Changing a nanobody against the vitamin B12-binding protein of Enterobacterales

The surface this nanobody covered on the vitamin B12-binding protein was made mostly of loops, with a few helix residues alongside. It mixed aromatic rings and prolines with polar and charged side chains. All structures and binding effects here were computed, and only experiments could confirm them.

Target sequence: MDQLASFGIPIFYADAKNIDEIAQSLDALAQYSPHPEQAHQAAASLRQQVDELKTRYASNSPRPVLLQFGTQPLFTSSAATLQSQVLSLCGAENIFADSPVPWPQVSREQVLVRKPQAIVISGNAQQIANVKAFWGPQLDVPVIALEEDWFNRAGPRIMLAAQSLCGQLAEIH

Starting nanobody (VHH): QVQLVESGGGLVQAGGSLRLSCAASGFTISRYVIYWYRQAPGKEREWVAAIISFIDGTEYADSVKGRFTISRDNAKNTVYLQMNSLKPEDTAVYYCYVQVDGEYWGQGTQVTVSA

Modelled complex:
Amino acid sequence: MDQLASFGIPIFYADAKNIDEIAQSLDALAQYSPHPEQAHQAAASLRQQVDELKTRYASNSPRPVLLQFGTQPLFTSSAATLQSQVLSLCGAENIFADSPVPWPQVSREQVLVRKPQAIVISGNAQQIANVKAFWGPQLDVPVIALEEDWFNRAGPRIMLAAQSLCGQLAEIH
Amino acid sequence: QVQLVESGGGLVQAGGSLRLSCAASGFTISRYVIYWYRQAPGKEREWVAAIISFIDGTEYADSVKGRFTISRDNAKNTVYLQMNSLKPEDTAVYYCYVQVDGEYWGQGTQVTVSA
Repeated sequence: MDQLASFGIPIFYADAKNIDEIAQSLDALAQYSPHPEQAHQAAASLRQQVDELKTRYASNSPRPVLLQFGTQPLFTSSAATLQSQVLSLCGAENIFADSPVPWPQVSREQVLVRKPQAIVISGNAQQIANVKAFWGPQLDVPVIALEEDWFNRAGPRIMLAAQSLCGQLAEIH
Repeated sequence: QVQLVESGGGLVQAGGSLRLSCAASGFTISRYVIYWYRQAPGKEREWVAAIISFIDGTEYADSVKGRFTISRDNAKNTVYLQMNSLKPEDTAVYYCYVQVDGEYWGQGTQVTVSA
């Protein structure tokens, strides 16, 4: 198990709602580590990466984006989720940020009315193809796939997903 | 027909435990996000916990973290809420909730925590 995996034990981050809470969890792990300074350095590095992404990808006109989980049923997330915060680091706007529940099921019609300019999923090339087929000609926008182990789980590897997403969104222009 | 039926509520002293059940029919719980909400007298309904299959995880409101555990038994099509270290402020009617083709609520189960 690599060092990131030892800091990424899921139970310790299970209820993190934002990246700062992940950094706080890393700082808290220091008391259980034979090398406490490594946990504190990881937390500081994570906070620095957040600041760097926000600075690099800030936008006065955030790109509307759909976070898509599945197809039948189709789920998305609200502003209350870690995944939605990742979009915000990249100068993107979650089209369902205002949902009263964290993980709403949405219809195709609800998505189309909100006119997303990109779709973000977790998965691989096959899942991109499935999502493009699901939407067909009704929604023909870029589909960005993020590594499931980085994006779907609270933990420091969320920053790998954020860096990948920000880079890919910046290339859509 | 989508239906949710809660059970397991009751009266318990502060510091005690209860386990709530939400029996579901008309849909397969493993394909949906299942929520627990609660509503105290005179207050608005508030979210408590969620179990989310596609991120293989659970989420909790700050007020219950570390004390409540949500789980599911797919074979019984049932979701559970294990409530430990109960406080008087946990007194409420507890509801399970799912969004399938619309919003569905159970009838609720009363939890009363005495000082």

Numbering is sequential along each chain and follows no antibody scheme, and residues belong to the nanobody unless marked as the target's. Each mutant was made from and compared with the current lead, the best design up to that point.

With p.Tyr35Trp in CDR1, computed binding went up, and the mutant became the current lead. The starting nanobody had no reliable placement on the target, whereas Trp35 now rested against target Pro104. Aromatic rings often stack well on prolines, but without a trustworthy starting pose, the advantage over tyrosine could not be traced to a particular contact.

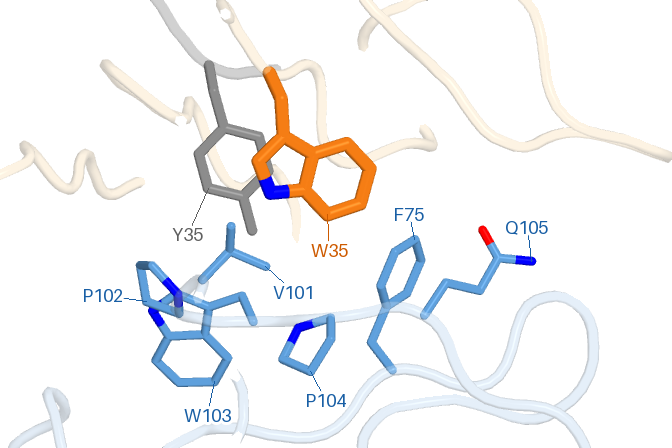
Position 35 in p.Tyr35Trp, with the old side chain gray, the new one orange, and target Phe75 and Val101 to Gln105 blue. The close-ups each come from a single predicted structure, whose polar contacts are dashed; some don't hold up in repeat predictions, and the text doesn't count them.

Combining p.Trp35Met, p.Phe54Met and p.Thr58Lys sent computed binding far down. In the current lead, Trp35 touched target Pro104, CDR2's Phe54 sat among target Phe69, Phe75 and Trp103, and the Thr58 backbone hydrogen-bonded to target Lys17. The mutant had no dependable pose. Replacing rings with flexible methionines may have loosened the fit, though no single change could be blamed.

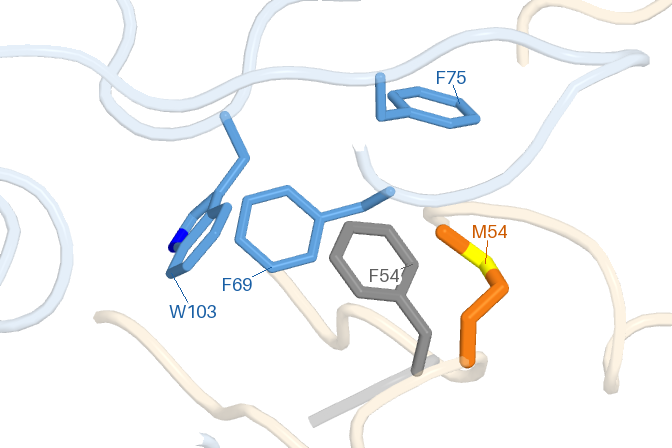
The p.Phe54Met change beside target Phe69, Phe75 and Trp103.

After p.Ile55Tyr in CDR2, computed binding fell steeply. Ile55 had fitted against target Trp103 and Asn152, and with tyrosine the nanobody could no longer be placed with confidence. The long, rigid ring was probably too much for that space.

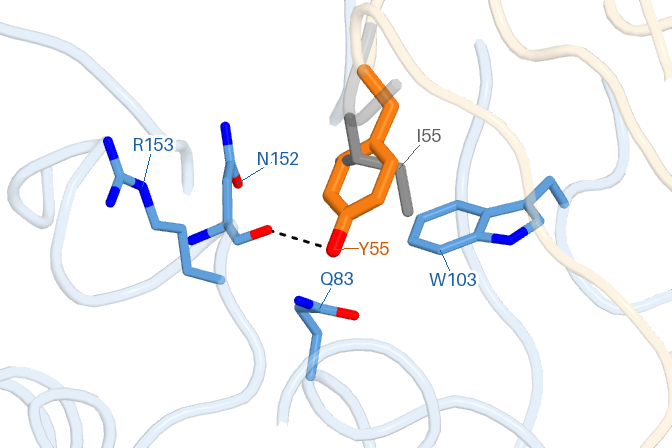
The p.Ile55Tyr change with target Gln83, Trp103, Asn152 and Arg153.

Together, p.Arg31Lys, p.Ile52Pro and p.Thr58Ile raised computed binding, and all three were kept. In CDR1, Arg31 had made no lasting contact, while Lys31 grazed target Pro73 and Phe75. In CDR2, Pro52 lay against target Trp103 as isoleucine had, and position 58 exchanged its backbone bond to target Lys17 for a light touch on target Ala14.

The neighbours shifted too. Val33 reached target Trp103, Trp35 moved from target Pro104 to target Pro102 and Trp103, and Glu59 lost its salt bridge to target Lys17 and its hydrogen bond to target Trp103. The gain may have come from this resettling around the target's tryptophan.

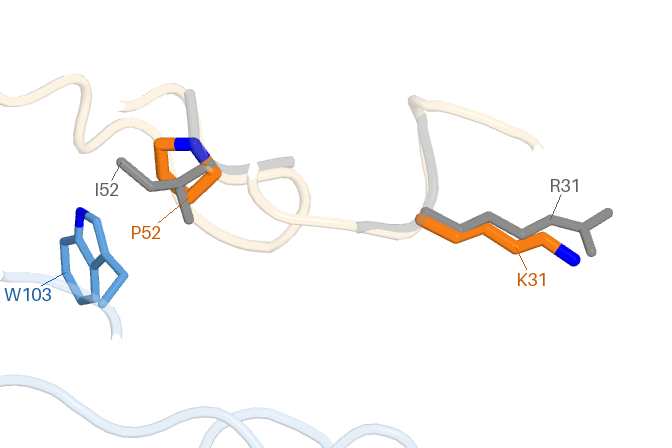
The p.Arg31Lys and p.Ile52Pro changes, shown with target Trp103.

Computed binding went down sharply with p.Gln99His in CDR3. Gln99 had leaned on target Gln105, and the mutant found no convincing pose. A stiffer side chain may have fitted poorly in this background, but that contact hardly explained so large a drop.

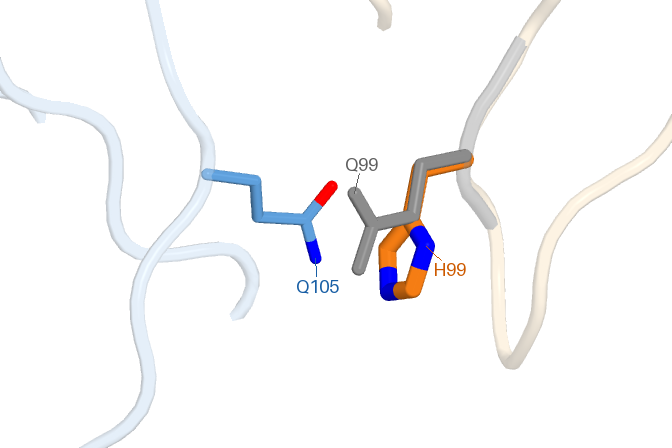
The p.Gln99His change overlaid on the earlier pose, near target Gln105.

The CDR2 pair p.Asp56Asn and p.Glu59Asp brought computed binding down a long way. Asp56 had made a backbone-to-backbone hydrogen bond with target Asn152 and touched target Arg153, while Glu59 lay along target Pro102 and Trp103. No reliable pose remained. Removing a negative charge near arginine could have mattered, as could shortening residue 59.

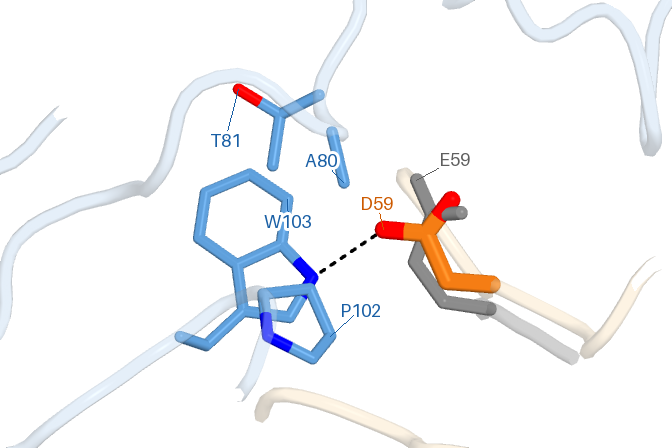
The p.Glu59Asp change with target Ala80, Thr81, Pro102 and Trp103.

The single change p.Phe54Ser caused a large fall in computed binding. Phe54 had nestled among target Phe69, Phe75 and Trp103, and the mutant's placement was uncertain. Small, polar serine presumably left this aromatic cluster unfilled.

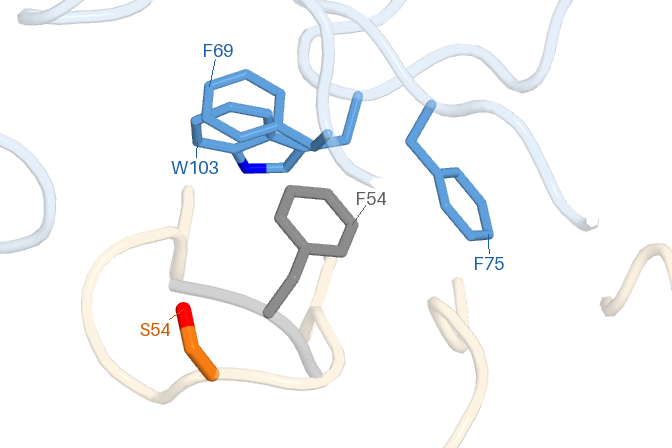
The p.Phe54Ser change overlaid on the earlier pose, with target Phe69, Phe75 and Trp103.

When p.Phe54Met was tried alone, computed binding also went far down. Methionine is hydrophobic and fairly large, yet it gave no settled pose against the same cluster. This suggested that the site needed the flat shape of a ring as well as its nonpolar surface.

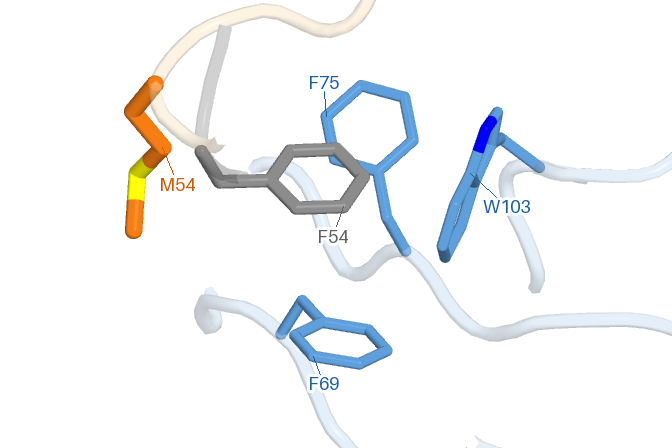
The p.Phe54Met change overlaid on the earlier pose, among target Phe69, Phe75 and Trp103.

Pairing p.Ile55Leu with p.Glu59Leu lowered computed binding. Leu55 kept isoleucine's partners, target Phe69, Gln83, Trp103 and Asn152, and Leu59 added target Lys17 to the existing contacts with target Pro102 and Trp103. Elsewhere, Ala50 met target Trp103, Tyr60 met target Asp15, and Ile58 bonded backbone to backbone with target Ala14. However, Trp47 left target Val101, and the Gly57 backbone lost its hydrogen bond to target Trp103. Those losses may have outweighed the additions.

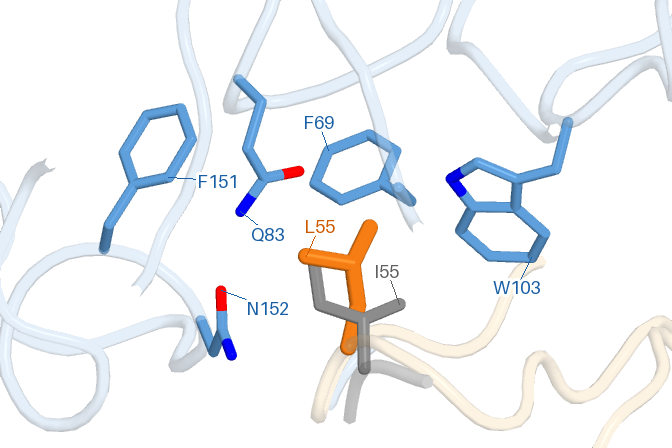
The p.Ile55Leu change with target Phe69, Gln83, Trp103, Phe151 and Asn152.

With p.Trp35Tyr and p.Gln99His, computed binding went up greatly, making this mutant the current lead. Trp35 had pressed against target Val101, Pro102 and Trp103. The restored tyrosine kept the valine and proline contacts and hydrogen-bonded to the backbone of target Trp103, while His99 touched target Gln105 as glutamine had. Since His99 alone had done badly in the same lead, the rescue pointed to Tyr35. Its hydroxyl probably needed the right surroundings, because the starting nanobody had carried it without a clear pose.

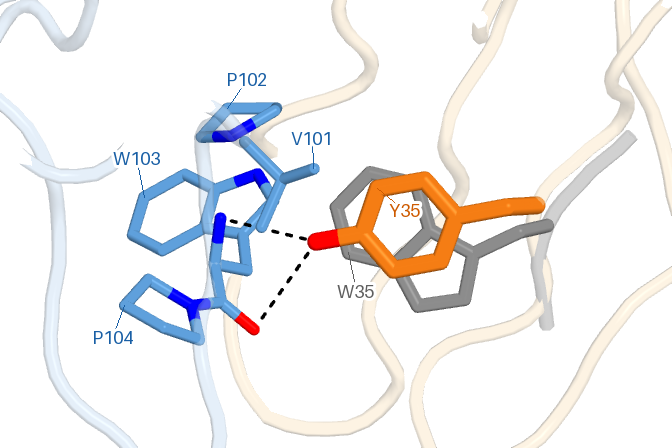
The p.Trp35Tyr change beside target Val101, Pro102, Trp103 and Pro104.

A CDR1 mutant carrying p.Lys31Asn, p.Tyr32Arg and p.Val33Ser took computed binding steeply down. Lys31 had only brushed the target, but Tyr32 had rested on target Pro73, and Val33 on target Phe75 and Trp103. No credible pose emerged, plausibly because polar and charged replacements suited this nonpolar patch poorly.

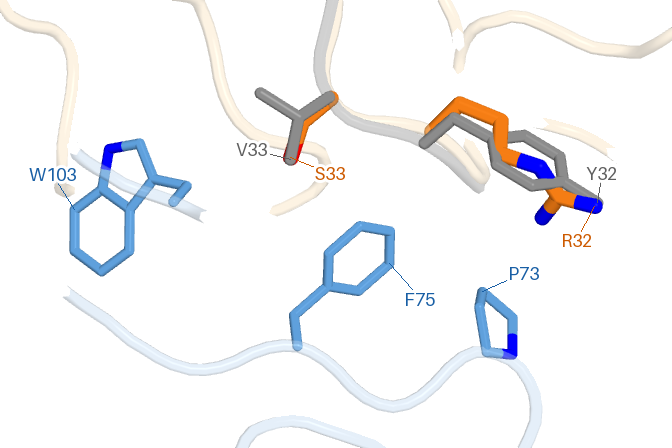
The p.Val33Ser and p.Tyr32Arg changes overlaid on the earlier pose, with target Pro73, Phe75 and Trp103.

For p.Tyr32Arg with p.Ile58Leu, computed binding went down. Where tyrosine had sat against target Pro73, arginine only skimmed target Pro73, Phe75 and Gln105. Trp47 also lost target Val101, and Lys65 lost target Lys17. Neither residue at 58 held a steady contact, so the missing ring at 32 was the likelier cause, although it was not tested alone.

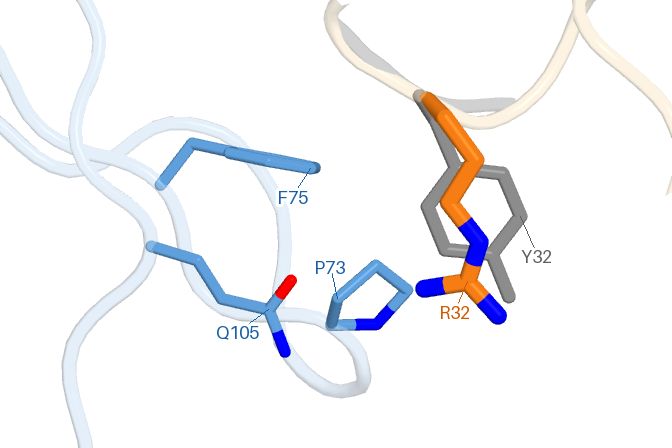
The p.Tyr32Arg change near target Pro73, Phe75 and Gln105.

Introducing p.Tyr32Lys, p.Tyr35Phe and p.Gly57Lys drove computed binding far down. The pose became unreliable, and each change offered a possible reason. Lys32 removed the ring on target Pro73, Phe35 lacked the hydroxyl for bonding to the backbone of target Trp103, and Lys57 added bulk where glycine's backbone had bonded to that same residue.

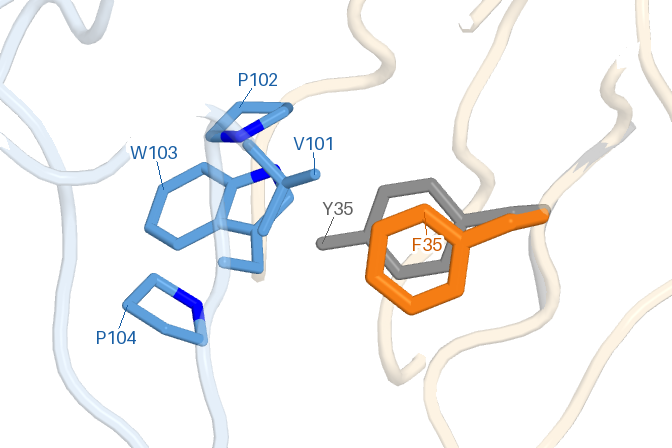
The p.Tyr35Phe change overlaid on the earlier pose, beside target Val101 to Pro104.

On its own, p.Gly57Tyr in CDR2 moved computed binding down. Tyrosine spread over target Leu82, Gln83, Trp103 and Asn152 to Ala154 and hydrogen-bonded to the backbone of target Arg153, while Lys65 gained contact with target Asp15. Glycine's backbone bond to target Trp103 was gone, however, and the close approach it allowed was perhaps worth more than the added surface.

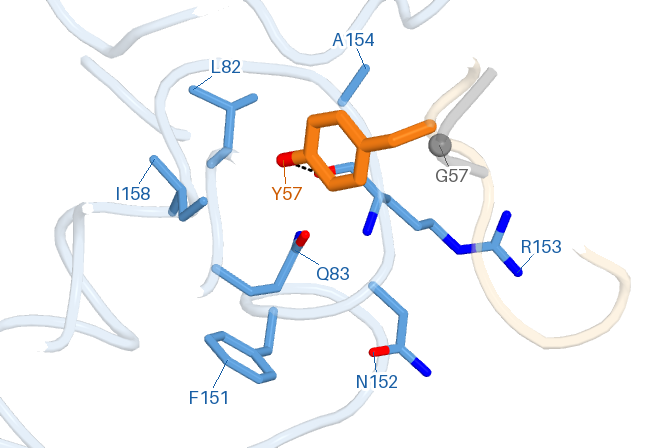
The p.Gly57Tyr change with target Leu82, Gln83 and Phe151 to Ala154.

Computed binding rose with p.Glu59Leu, which was carried forward. Leucine kept glutamate's contacts with target Pro102 and Trp103 and added target Thr81. In the framework, Tyr60 and Lys65 engaged target Asp15, while Trp47 let go of target Pro100 and Val101, and Lys65 of target Lys17. A nonpolar side chain probably suited the proline and indole surfaces better than a carboxylate did. This also cast suspicion on Leu55 in the earlier pair, though the background had differed.

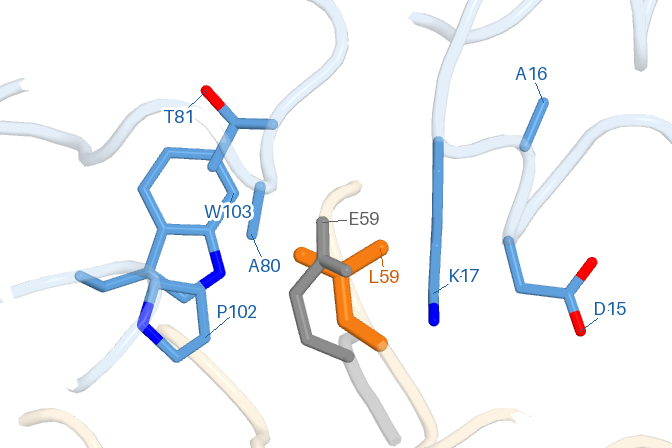
The p.Glu59Leu change near target Lys17, Thr81, Pro102 and Trp103.

Repeating p.Gly57Tyr with Leu59 in place pushed computed binding far down. Tyrosine touched target Gln83, Trp103 and Ala154 and bonded to the backbone of target Leu82, and His99 gained a hydrogen bond to target Gln105. Again the backbone bond from 57 to target Trp103 disappeared. The contacts did not explain why the penalty was larger this time.

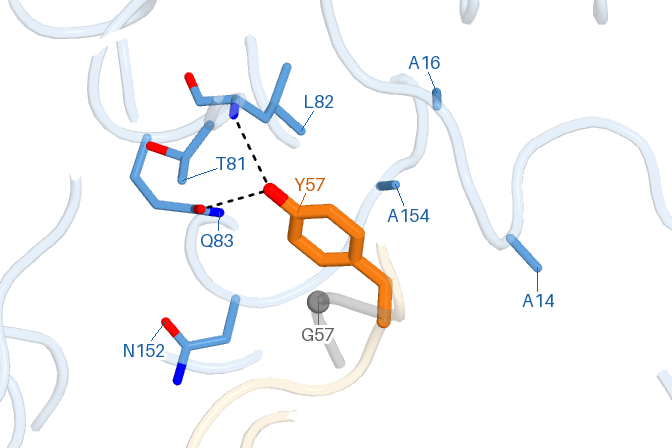
The p.Gly57Tyr change with target Thr81, Leu82, Gln83, Asn152 and Ala154.

In CDR3, p.His99Gln and p.Val100Asn moved computed binding up, and both were kept. His99 had simply touched target Gln105, whereas Gln99 hydrogen-bonded to its backbone. Asn100 preserved valine's backbone bond to that residue, and Asp101 now bonded to it through both backbone and side chain. The richer polar network plausibly explained the gain, which could not be assigned to either change alone.

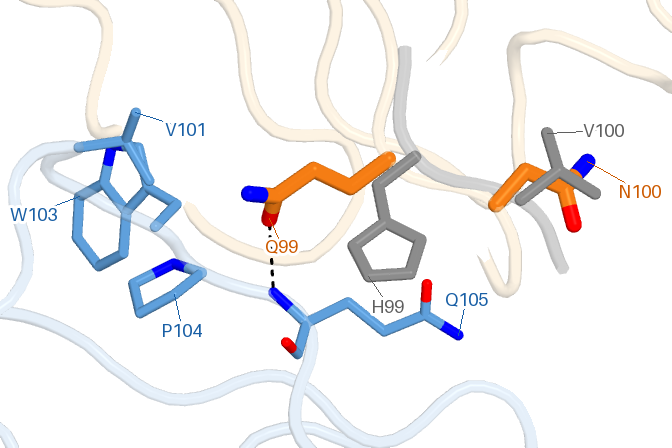
The p.His99Gln and p.Val100Asn changes with target Val101, Trp103, Pro104 and Gln105.

That mutant was the best overall, with computed binding far above the start and a confidently predicted interface. It carried p.Arg31Lys, p.Ile52Pro, p.Thr58Ile, p.Glu59Leu and p.Val100Asn, while positions 35 and 99 had returned to their original residues.

Final nanobody: QVQLVESGGGLVQAGGSLRLSCAASGFTISKYVIYWYRQAPGKEREWVAAIPSFIDGILYADSVKGRFTISRDNAKNTVYLQMNSLKPEDTAVYYCYVQNDGEYWGQGTQVTVSA

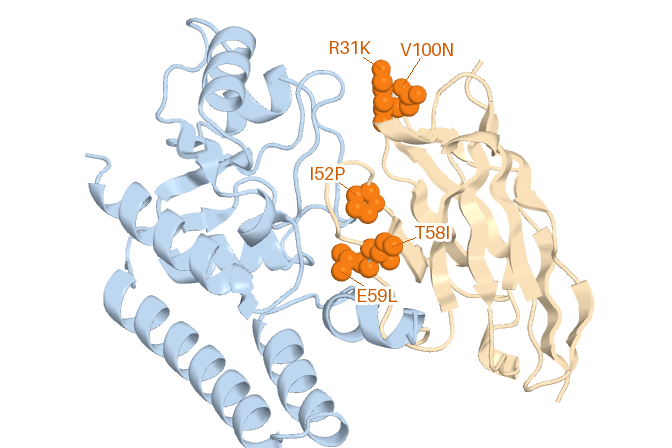
The whole final complex, with the target pale blue, the nanobody pale orange and side chains differing from the start as orange spheres.

The predictions favored a binder that enclosed target Trp103 and its neighbours, target Phe69 and Phe75. That meant an aromatic ring at 54, isoleucine at 55 and nonpolar leucine at 59, supported by compact Val33 and Pro52. They also favored a ring at 32 against target Pro73, and tyrosine at 35 to reach the backbone of target Trp103. Around this core, Gly57 and Asp56 supplied backbone hydrogen bonds, polar residues at 99 to 101 held target Gln105, and framework Asp62 and Lys65 formed salt bridges with target Lys17 and Glu21, respectively.

The predictions argued against removing the ring at 54, putting tyrosine at 55 or adding bulk at 57. Less certainly, since these came only in combinations, they disfavored a positive charge at 32 and serine at 33. Extra contacts were no guarantee of improvement, as computed binding went down in every mutant that traded away the backbone bond from Gly57 to target Trp103.